Engineer: The target is the cyclic nucleotide-binding domain-containing protein from Riemerella anatipestifer, possibly one domain of it: MDKLVKYLEDNYNISNEEIALLEQCVEAYTYTKGSCISSVGAIVDKIYFIDEGIMRAYYTGETDLEITRRFYFENDFCTNWVSFRNRIPSVEYIEAVNDVSGVSISFSDFMKLLETSTNFKNIYAHILEKFQDYHLKKFHFINNLTLLEQVNGMELYFPKLRQKISNKLLASFLHITPQHLCRVKKKLIK

The starting nanobody, numbered sequentially like the target, is: QVQLQESGGGLVQPGGSLRLSCAASGGTLNSGVVSWVRQAPGEGREWVSSINTGDGSTFYADSVKGRFTIARDNVKNTLYLLMDSLKSDDTAVYYCAKLDPLSDFSLVFHWGQGTQVTVSS

Folding the sequences together gives this model.
């Protein structure tokens, strides 16, 4: 809770009254490495704010190749917005990449926050803008760069990813096999 | 494009049972997420149940847990909803739906025509 409040204070104008309302709406969570936080076929009923650890959103293609849409780090809001907002089953998993902890907000409490405060509506809109900006950046990164350029430029475009994420999971983020990523990395060393 | 046809609806008394079927043609129910959704008169659509075709996991709305069972028959390309202990609140048109994971997370539902379930005393 303290980290969510500090994040909101650092990035938005939030009142003591809004903080008190938010405190009534959050639940603490912990997940161990590899836990399935949300399954394909279930409605995503929560938004997760990350105090510590890493989550990812991913799906499995027809050939069992994992495709990671995004990694979520400390101070990120993790959910599937399509499933969460539209109350439909998700087509992707949310998984704990390592041990992860923070606070979550249910759909019903989220709606209560938005109905009660215009400022929470504005905060939500800004979070969605950042979500869109991220995915446009990834779209261009995947489609407009060669794999060599992606691997060589990863720290510039997605800081800390290489440092914190295993090669297997990085390959899933780049939409390639771990073996292919290994070959490209060897070329860059030489 | 997948075409879905629901059947098996009808009039039942409270506590009764029905089995709904959804036949698919022009596509398969063996990929993605397949679901039952219902709409009561004057209400919005309400998700009822889904199955993850990849691993067979099943999920249910709280309002139907323990009473309804979703199943599929891959050979017949058919989705089922077994409904037990029916209540008046279950009265609705029931639709079969398929989410298409290839549409960049946009909502692409393939809907059937629906089948009416009426639970009346």

All structures and outcomes here are computed predictions, with nothing measured in a lab.

What does Ser50Gln do in the binder's CDR2?

Analyst: Ser50 hydrogen-bonds to the backbone of target Gly41 and rests against that residue and Pro89. The mutation is computed to be strongly unfavorable. No reliable pose emerges, but glutamine may be too long for this snug site.

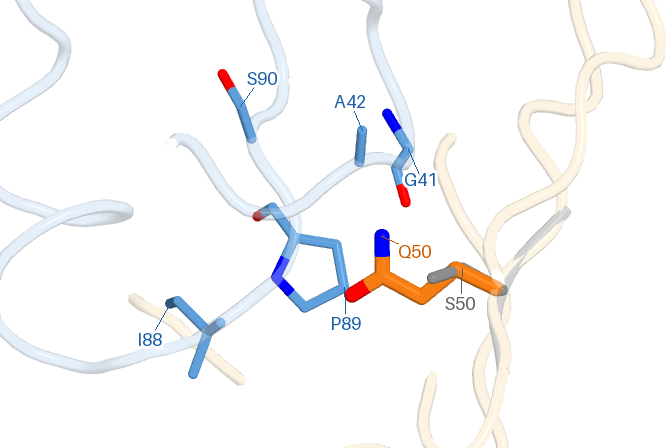
Ser50Gln overlaid on the parent pose near target Gly41 and Pro89, with the old side chain gray, the new one orange and target residues blue. Throughout, dashed lines are the polar contacts of just the one model drawn; the description keeps to bonds found in a majority of the models.

Engineer: What about Ser35Tyr+Phe59Trp?

Analyst: Ser35 in CDR1 grazes target Pro89, while Phe59 in CDR2 lies against target Ser39, Gly41 and Ala42. This variant comes out far behind in the prediction and cannot be placed confidently. Either larger side chain could crowd the interface.

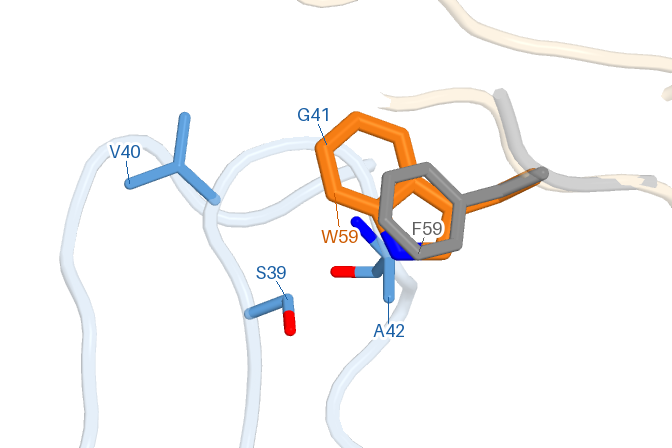
Phe59Trp overlaid on the parent pose beside target Ser39, Gly41 and Ala42.

Engineer: And Asp55Ser+Pro101Asp?

Analyst: Asp55 in CDR2 just reaches target Tyr93, and Pro101 in CDR3 brushes target Val91. A much weaker binder is expected, with no dependable pose. Losing proline might loosen the loop, though the two effects cannot be separated.

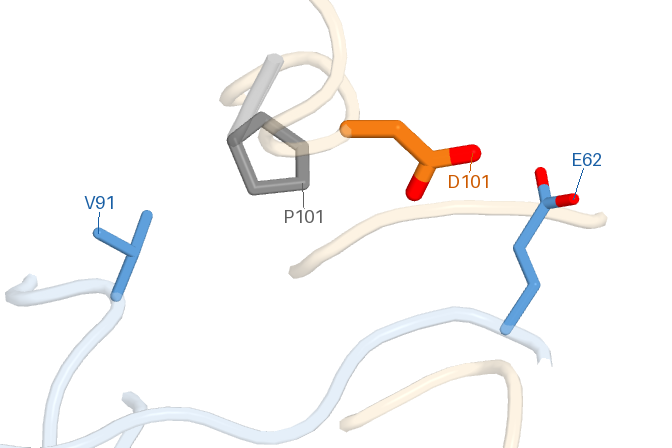
Pro101Asp with target Glu62 and Val91.

Engineer: How does Phe59Ser+Leu99Gly fare?

Analyst: Phe59 covers the target loop around Gly41, and Leu99 in CDR3 sits against target Pro89 and Val91. The pair is computed to be highly unfavorable. Its placement is uncertain, plausibly because both mutations strip away nonpolar surface.

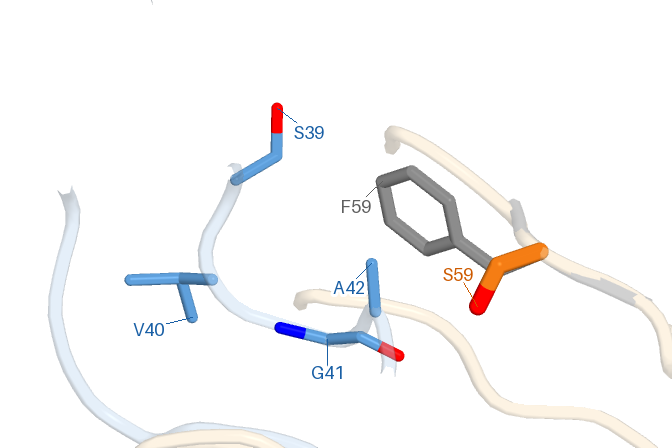
Phe59Ser overlaid on the parent pose near target Ser39 through Ala42.

Engineer: What happens with Asp55Asn alone?

Analyst: Asp55 has only its light touch on target Tyr93. The variant falls far behind in the prediction, without a trustworthy pose. That faint contact doesn't explain so large an effect.

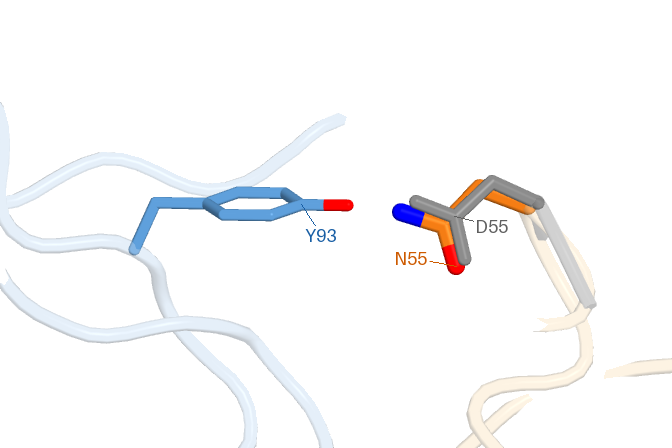
Asp55Asn overlaid on the parent pose beside target Tyr93.

Engineer: And Gly54Arg?

Analyst: Gly54 in CDR2 makes no lasting contact with the target. This variant is expected to be a much stronger binder and becomes the parent sequence. Arg54 lies against target Thr60, hydrogen-bonds to the backbone of target Gly61 and forms a salt bridge with target Asp64. Its length and positive charge probably add an anchor that glycine cannot offer.

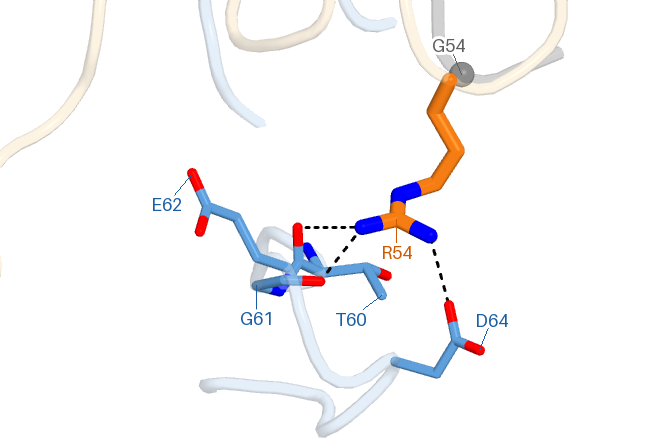
Gly54Arg with target Thr60, Gly61 and Asp64.

Engineer: What does Leu102Arg+Leu107Tyr do in CDR3?

Analyst: Leu102 has no steady partner, and Leu107 rests on target Val91. The pair comes out ahead in the prediction, so both join the parent sequence. Arg102 skims target Tyr59, Tyr107 spans target Val82 and Val91, and the binder's Phe105 gains contact with target Lys138. Broader packing may be the reason, although neither mutation can be credited alone.

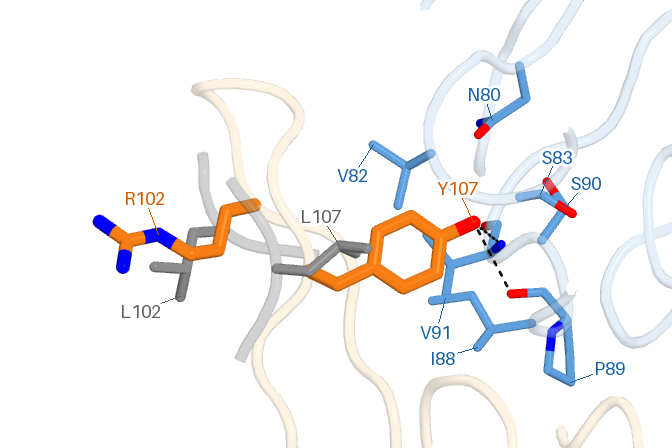
Leu102Arg+Leu107Tyr with target residues including Val82 and Val91.

Engineer: How about Phe105Leu?

Analyst: Phe105 in CDR3 leans on target Arg69 and Lys138. The change is computed to be unfavorable. Leucine only grazes target Arg69 and His135, suggesting that a broad aromatic face better suits the long, positively charged side chains there.

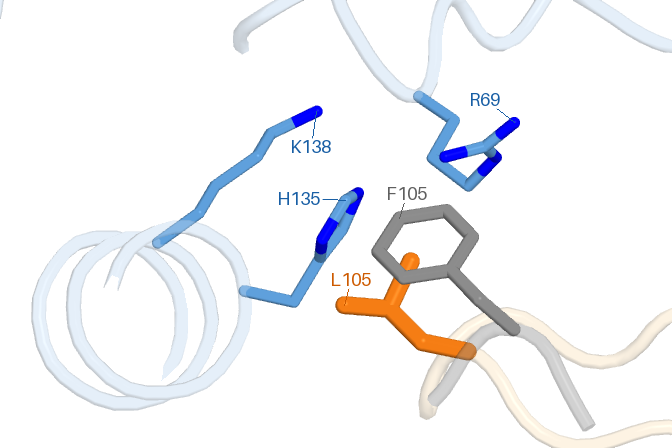
Phe105Leu with target Arg69, His135 and Lys138.

Engineer: And Asp55Val+Phe109Leu?

Analyst: Asp55 brushes target Tyr93, and Phe109 in CDR3 contacts target Ile88. The prediction is essentially unchanged, so the parent sequence stays. Val55 keeps the light touch, Leu109 has no stable contact, and the binder's Tyr107 loses target Val91. Aspartate at 55 thus seems dispensable here, perhaps because this parent has more anchors than the starting design.

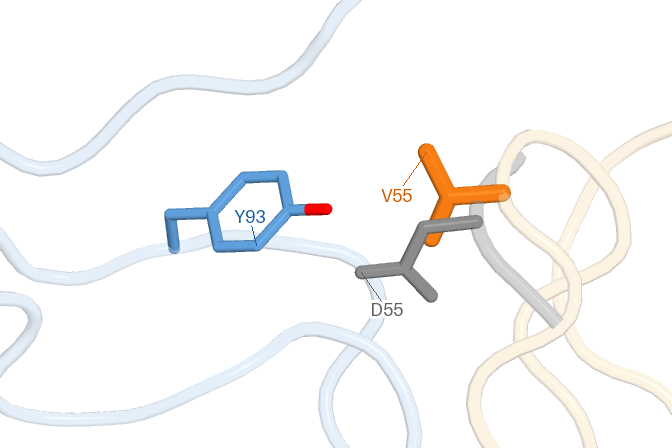
Asp55Val beside target Tyr93.

Engineer: What about Phe105Gln+Phe109Leu?

Analyst: Phe105 meets target Arg69 and Lys138, and Phe109 meets target Ile88. This variant is expected to be a weaker binder. Gln105 retains only target Arg69, while Leu109 lets go of Ile88. Reduced packing at either site could contribute.

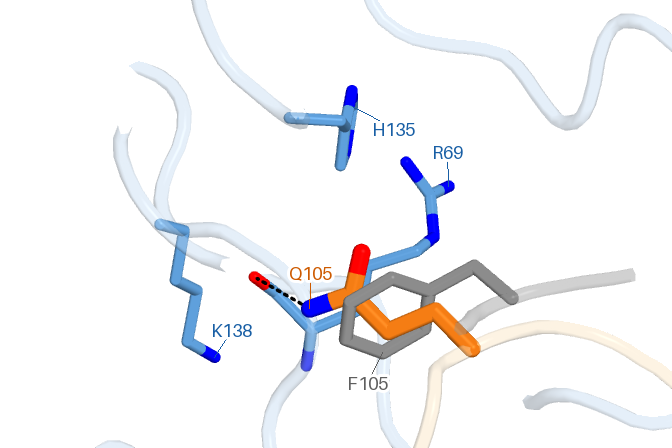
Phe105Gln with target Arg69, His135 and Lys138.

Engineer: How does Val33Ile+Ser103Tyr compare?

Analyst: Val33 in CDR1 nestles against target Gly41, Pro89 and Val91, while Ser103 in CDR3 skims target Tyr59. In the prediction, the pair comes out behind. Ile33 adds target Val40, but Tyr103 finds no steady partner. The binder's Pro101 also loses target Tyr59, and its Phe105 loses target Lys138, so the added bulk may displace CDR3.

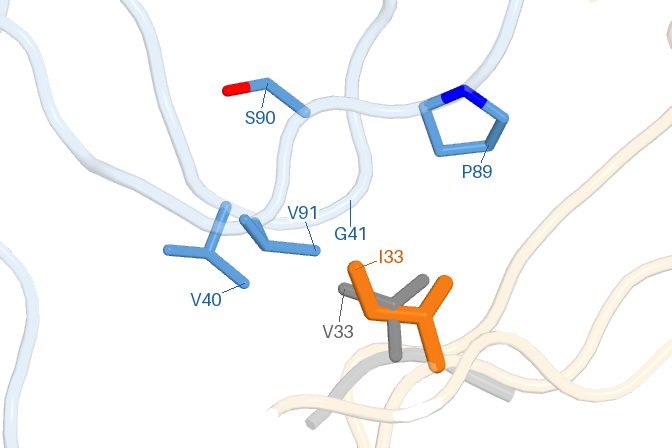
Val33Ile with target Val40, Gly41, Pro89 and Val91.

Engineer: And Arg102Val+Phe105Lys?

Analyst: Arg102 lightly touches target Tyr59, and Phe105 rests on target Arg69 and Lys138. These mutations are computed to be very unfavorable. Neither new residue keeps a consistent target contact. Lysine may be repelled by that basic patch, though its share of the loss is unknown.

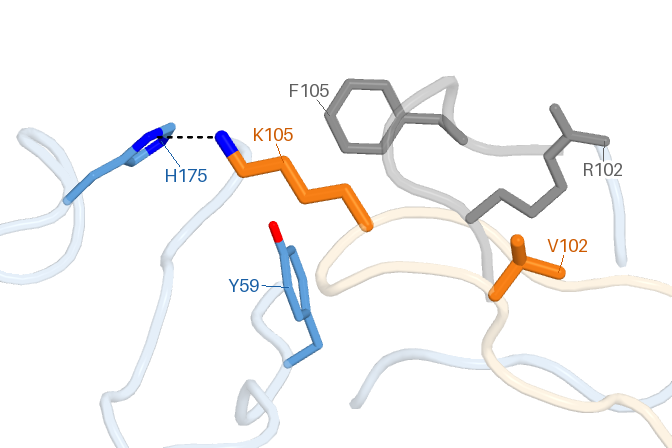
Arg102Val+Phe105Lys near target Tyr59 and His175, with the parent binder overlaid on the new pose.

Engineer: What does Tyr107Trp+Phe109Ile do?

Analyst: Tyr107 covers target Val82 and Val91, and Phe109 lies on target Ile88. The variant comes out about level in the prediction and is not carried forward. Trp107 additionally reaches target Asn80, Ile88, Pro89 and Ser90, while Ile109 scarcely meets Ile88. A gain may offset a loss, or the extra contacts may simply add little.

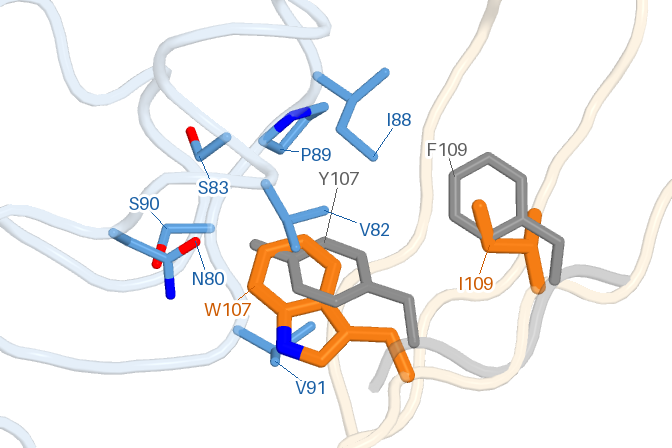
Tyr107Trp+Phe109Ile with target Asn80, Val82 and Ile88 through Val91.

Engineer: How about Phe59Leu+Tyr107Phe?

Analyst: Phe59 sits on target Ser39, Gly41 and Ala42, and Tyr107 on target Val82 and Val91. A far weaker binder is expected, and no convincing pose appears. The cause could be the missing ring at 59, the missing hydroxyl at 107, or both.

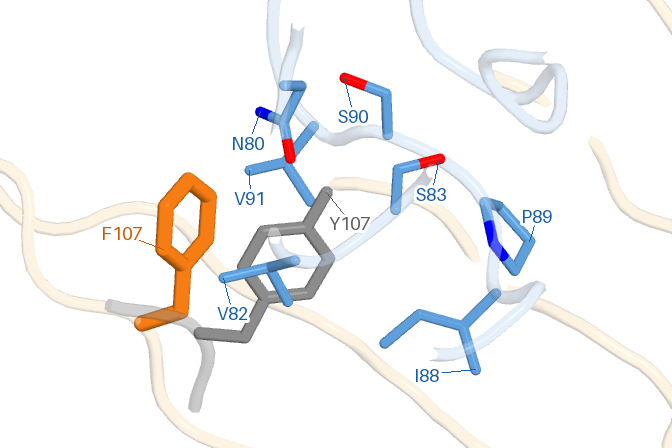
Tyr107Phe overlaid on the parent pose near target Asn80, Val82 and Val91.

Engineer: And Arg54Ser+Tyr107Ser?

Analyst: Arg54 engages target Thr60, Gly61 and Asp64, while Tyr107 bridges target Val82 and Val91. The prediction puts this variant behind. Ser54 only brushes target Tyr93, Ser107 just reaches target Val82, and the binder's Phe105 loses its packing against target Arg69 and Lys138. The serines are presumably too short to hold the old contacts.

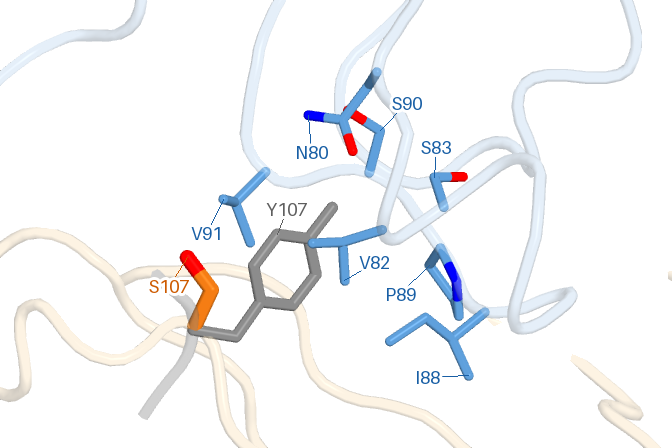
Tyr107Ser with target residues including Val82 and Val91.

Engineer: What happens with Asp100Glu+Phe105Tyr?

Analyst: Asp100 in CDR3 grazes target Val91, and Phe105 lies against target Arg69 and Lys138. The pair is computed to be favorable and enters the parent sequence. Glu100 still only grazes Val91. Tyr105 keeps the ring's contacts, adds target His175, and hydrogen-bonds to both Lys138 and His175. The new hydroxyl is a plausible explanation, but Glu100 may also contribute.

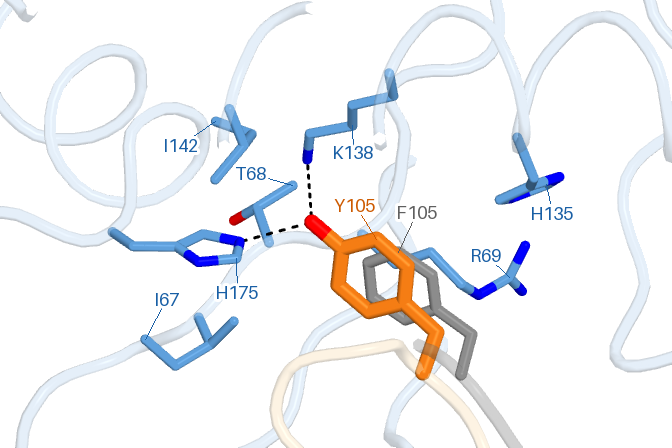
Phe105Tyr with target Arg69, Lys138 and His175.

Engineer: And Phe59Leu+Tyr105Pro?

Analyst: Phe59 covers target Ser39, Gly41 and Ala42, and Tyr105 engages target Arg69, Lys138 and His175. This variant comes out far behind in the prediction, with no reliable placement. Losing two aromatic rings probably costs packing, and proline may also distort CDR3.

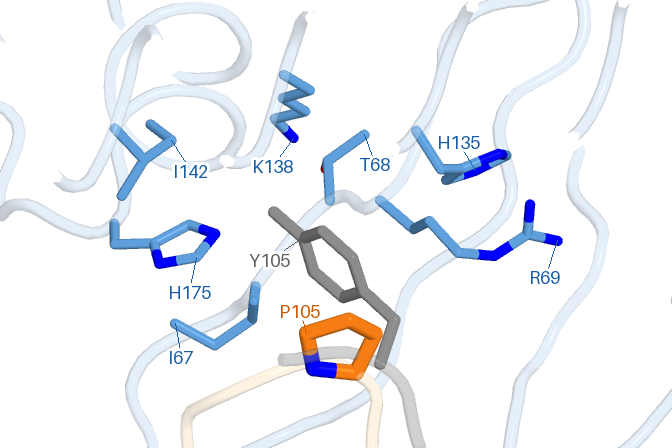
Tyr105Pro overlaid on the parent pose near target Arg69, Lys138 and His175.

Engineer: Which design is best overall?

Analyst: The one carrying Gly54Arg+Asp100Glu+Leu102Arg+Phe105Tyr+Leu107Tyr has a confidently modelled interface and is expected to be a much stronger binder than the start. Its sequence is: QVQLQESGGGLVQPGGSLRLSCAASGGTLNSGVVSWVRQAPGEGREWVSSINTRDGSTFYADSVKGRFTIARDNVKNTLYLLMDSLKSDDTAVYYCAKLEPRSDYSYVFHWGQGTQVTVSS

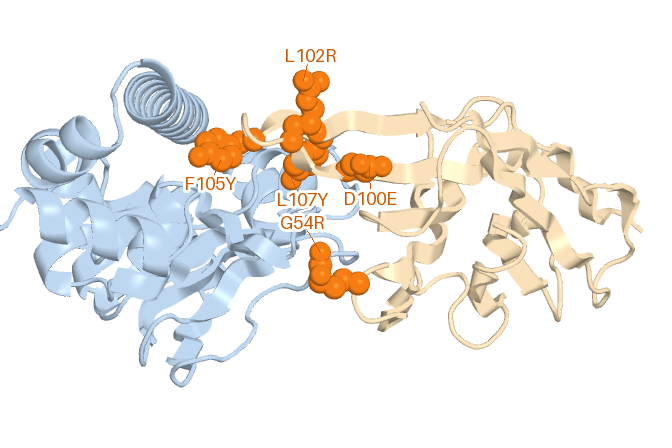
The whole final complex, with the target pale blue, the binder pale orange and side chains that differ from the start as orange spheres.

Engineer: What does this target want from a binder?

Analyst: The predictions favor arginine at binder position 54, reaching target Asp64 and the Gly61 backbone. That is the only gain traced to a single mutation. They also favor an aromatic ring at 105, with tyrosine able to hydrogen-bond to target Lys138 and His175. At 107 they favor a large aromatic over target Val82, Ile88 and Val91, and the final tyrosine also hydrogen-bonds to target Asn80.

The modelled interface also rests on the binder's Val33, Trp47, Ser50 and Phe59, which together cover the target loops around Gly41 and Pro89. Binder Asn52 hydrogen-bonds to target Tyr93 and the Val40 backbone, while binder Pro101 and the backbone of residues 102 and 103 hold target Tyr59.

The predictions argue against glutamine in place of the small Ser50, and against nonaromatic residues at 105. Phe59 looks worth keeping too, since every variant replacing it falls far behind, although each carries a second mutation. Position 109 appears more tolerant, and extra bulk or extra contacts alone do not ensure a predicted gain.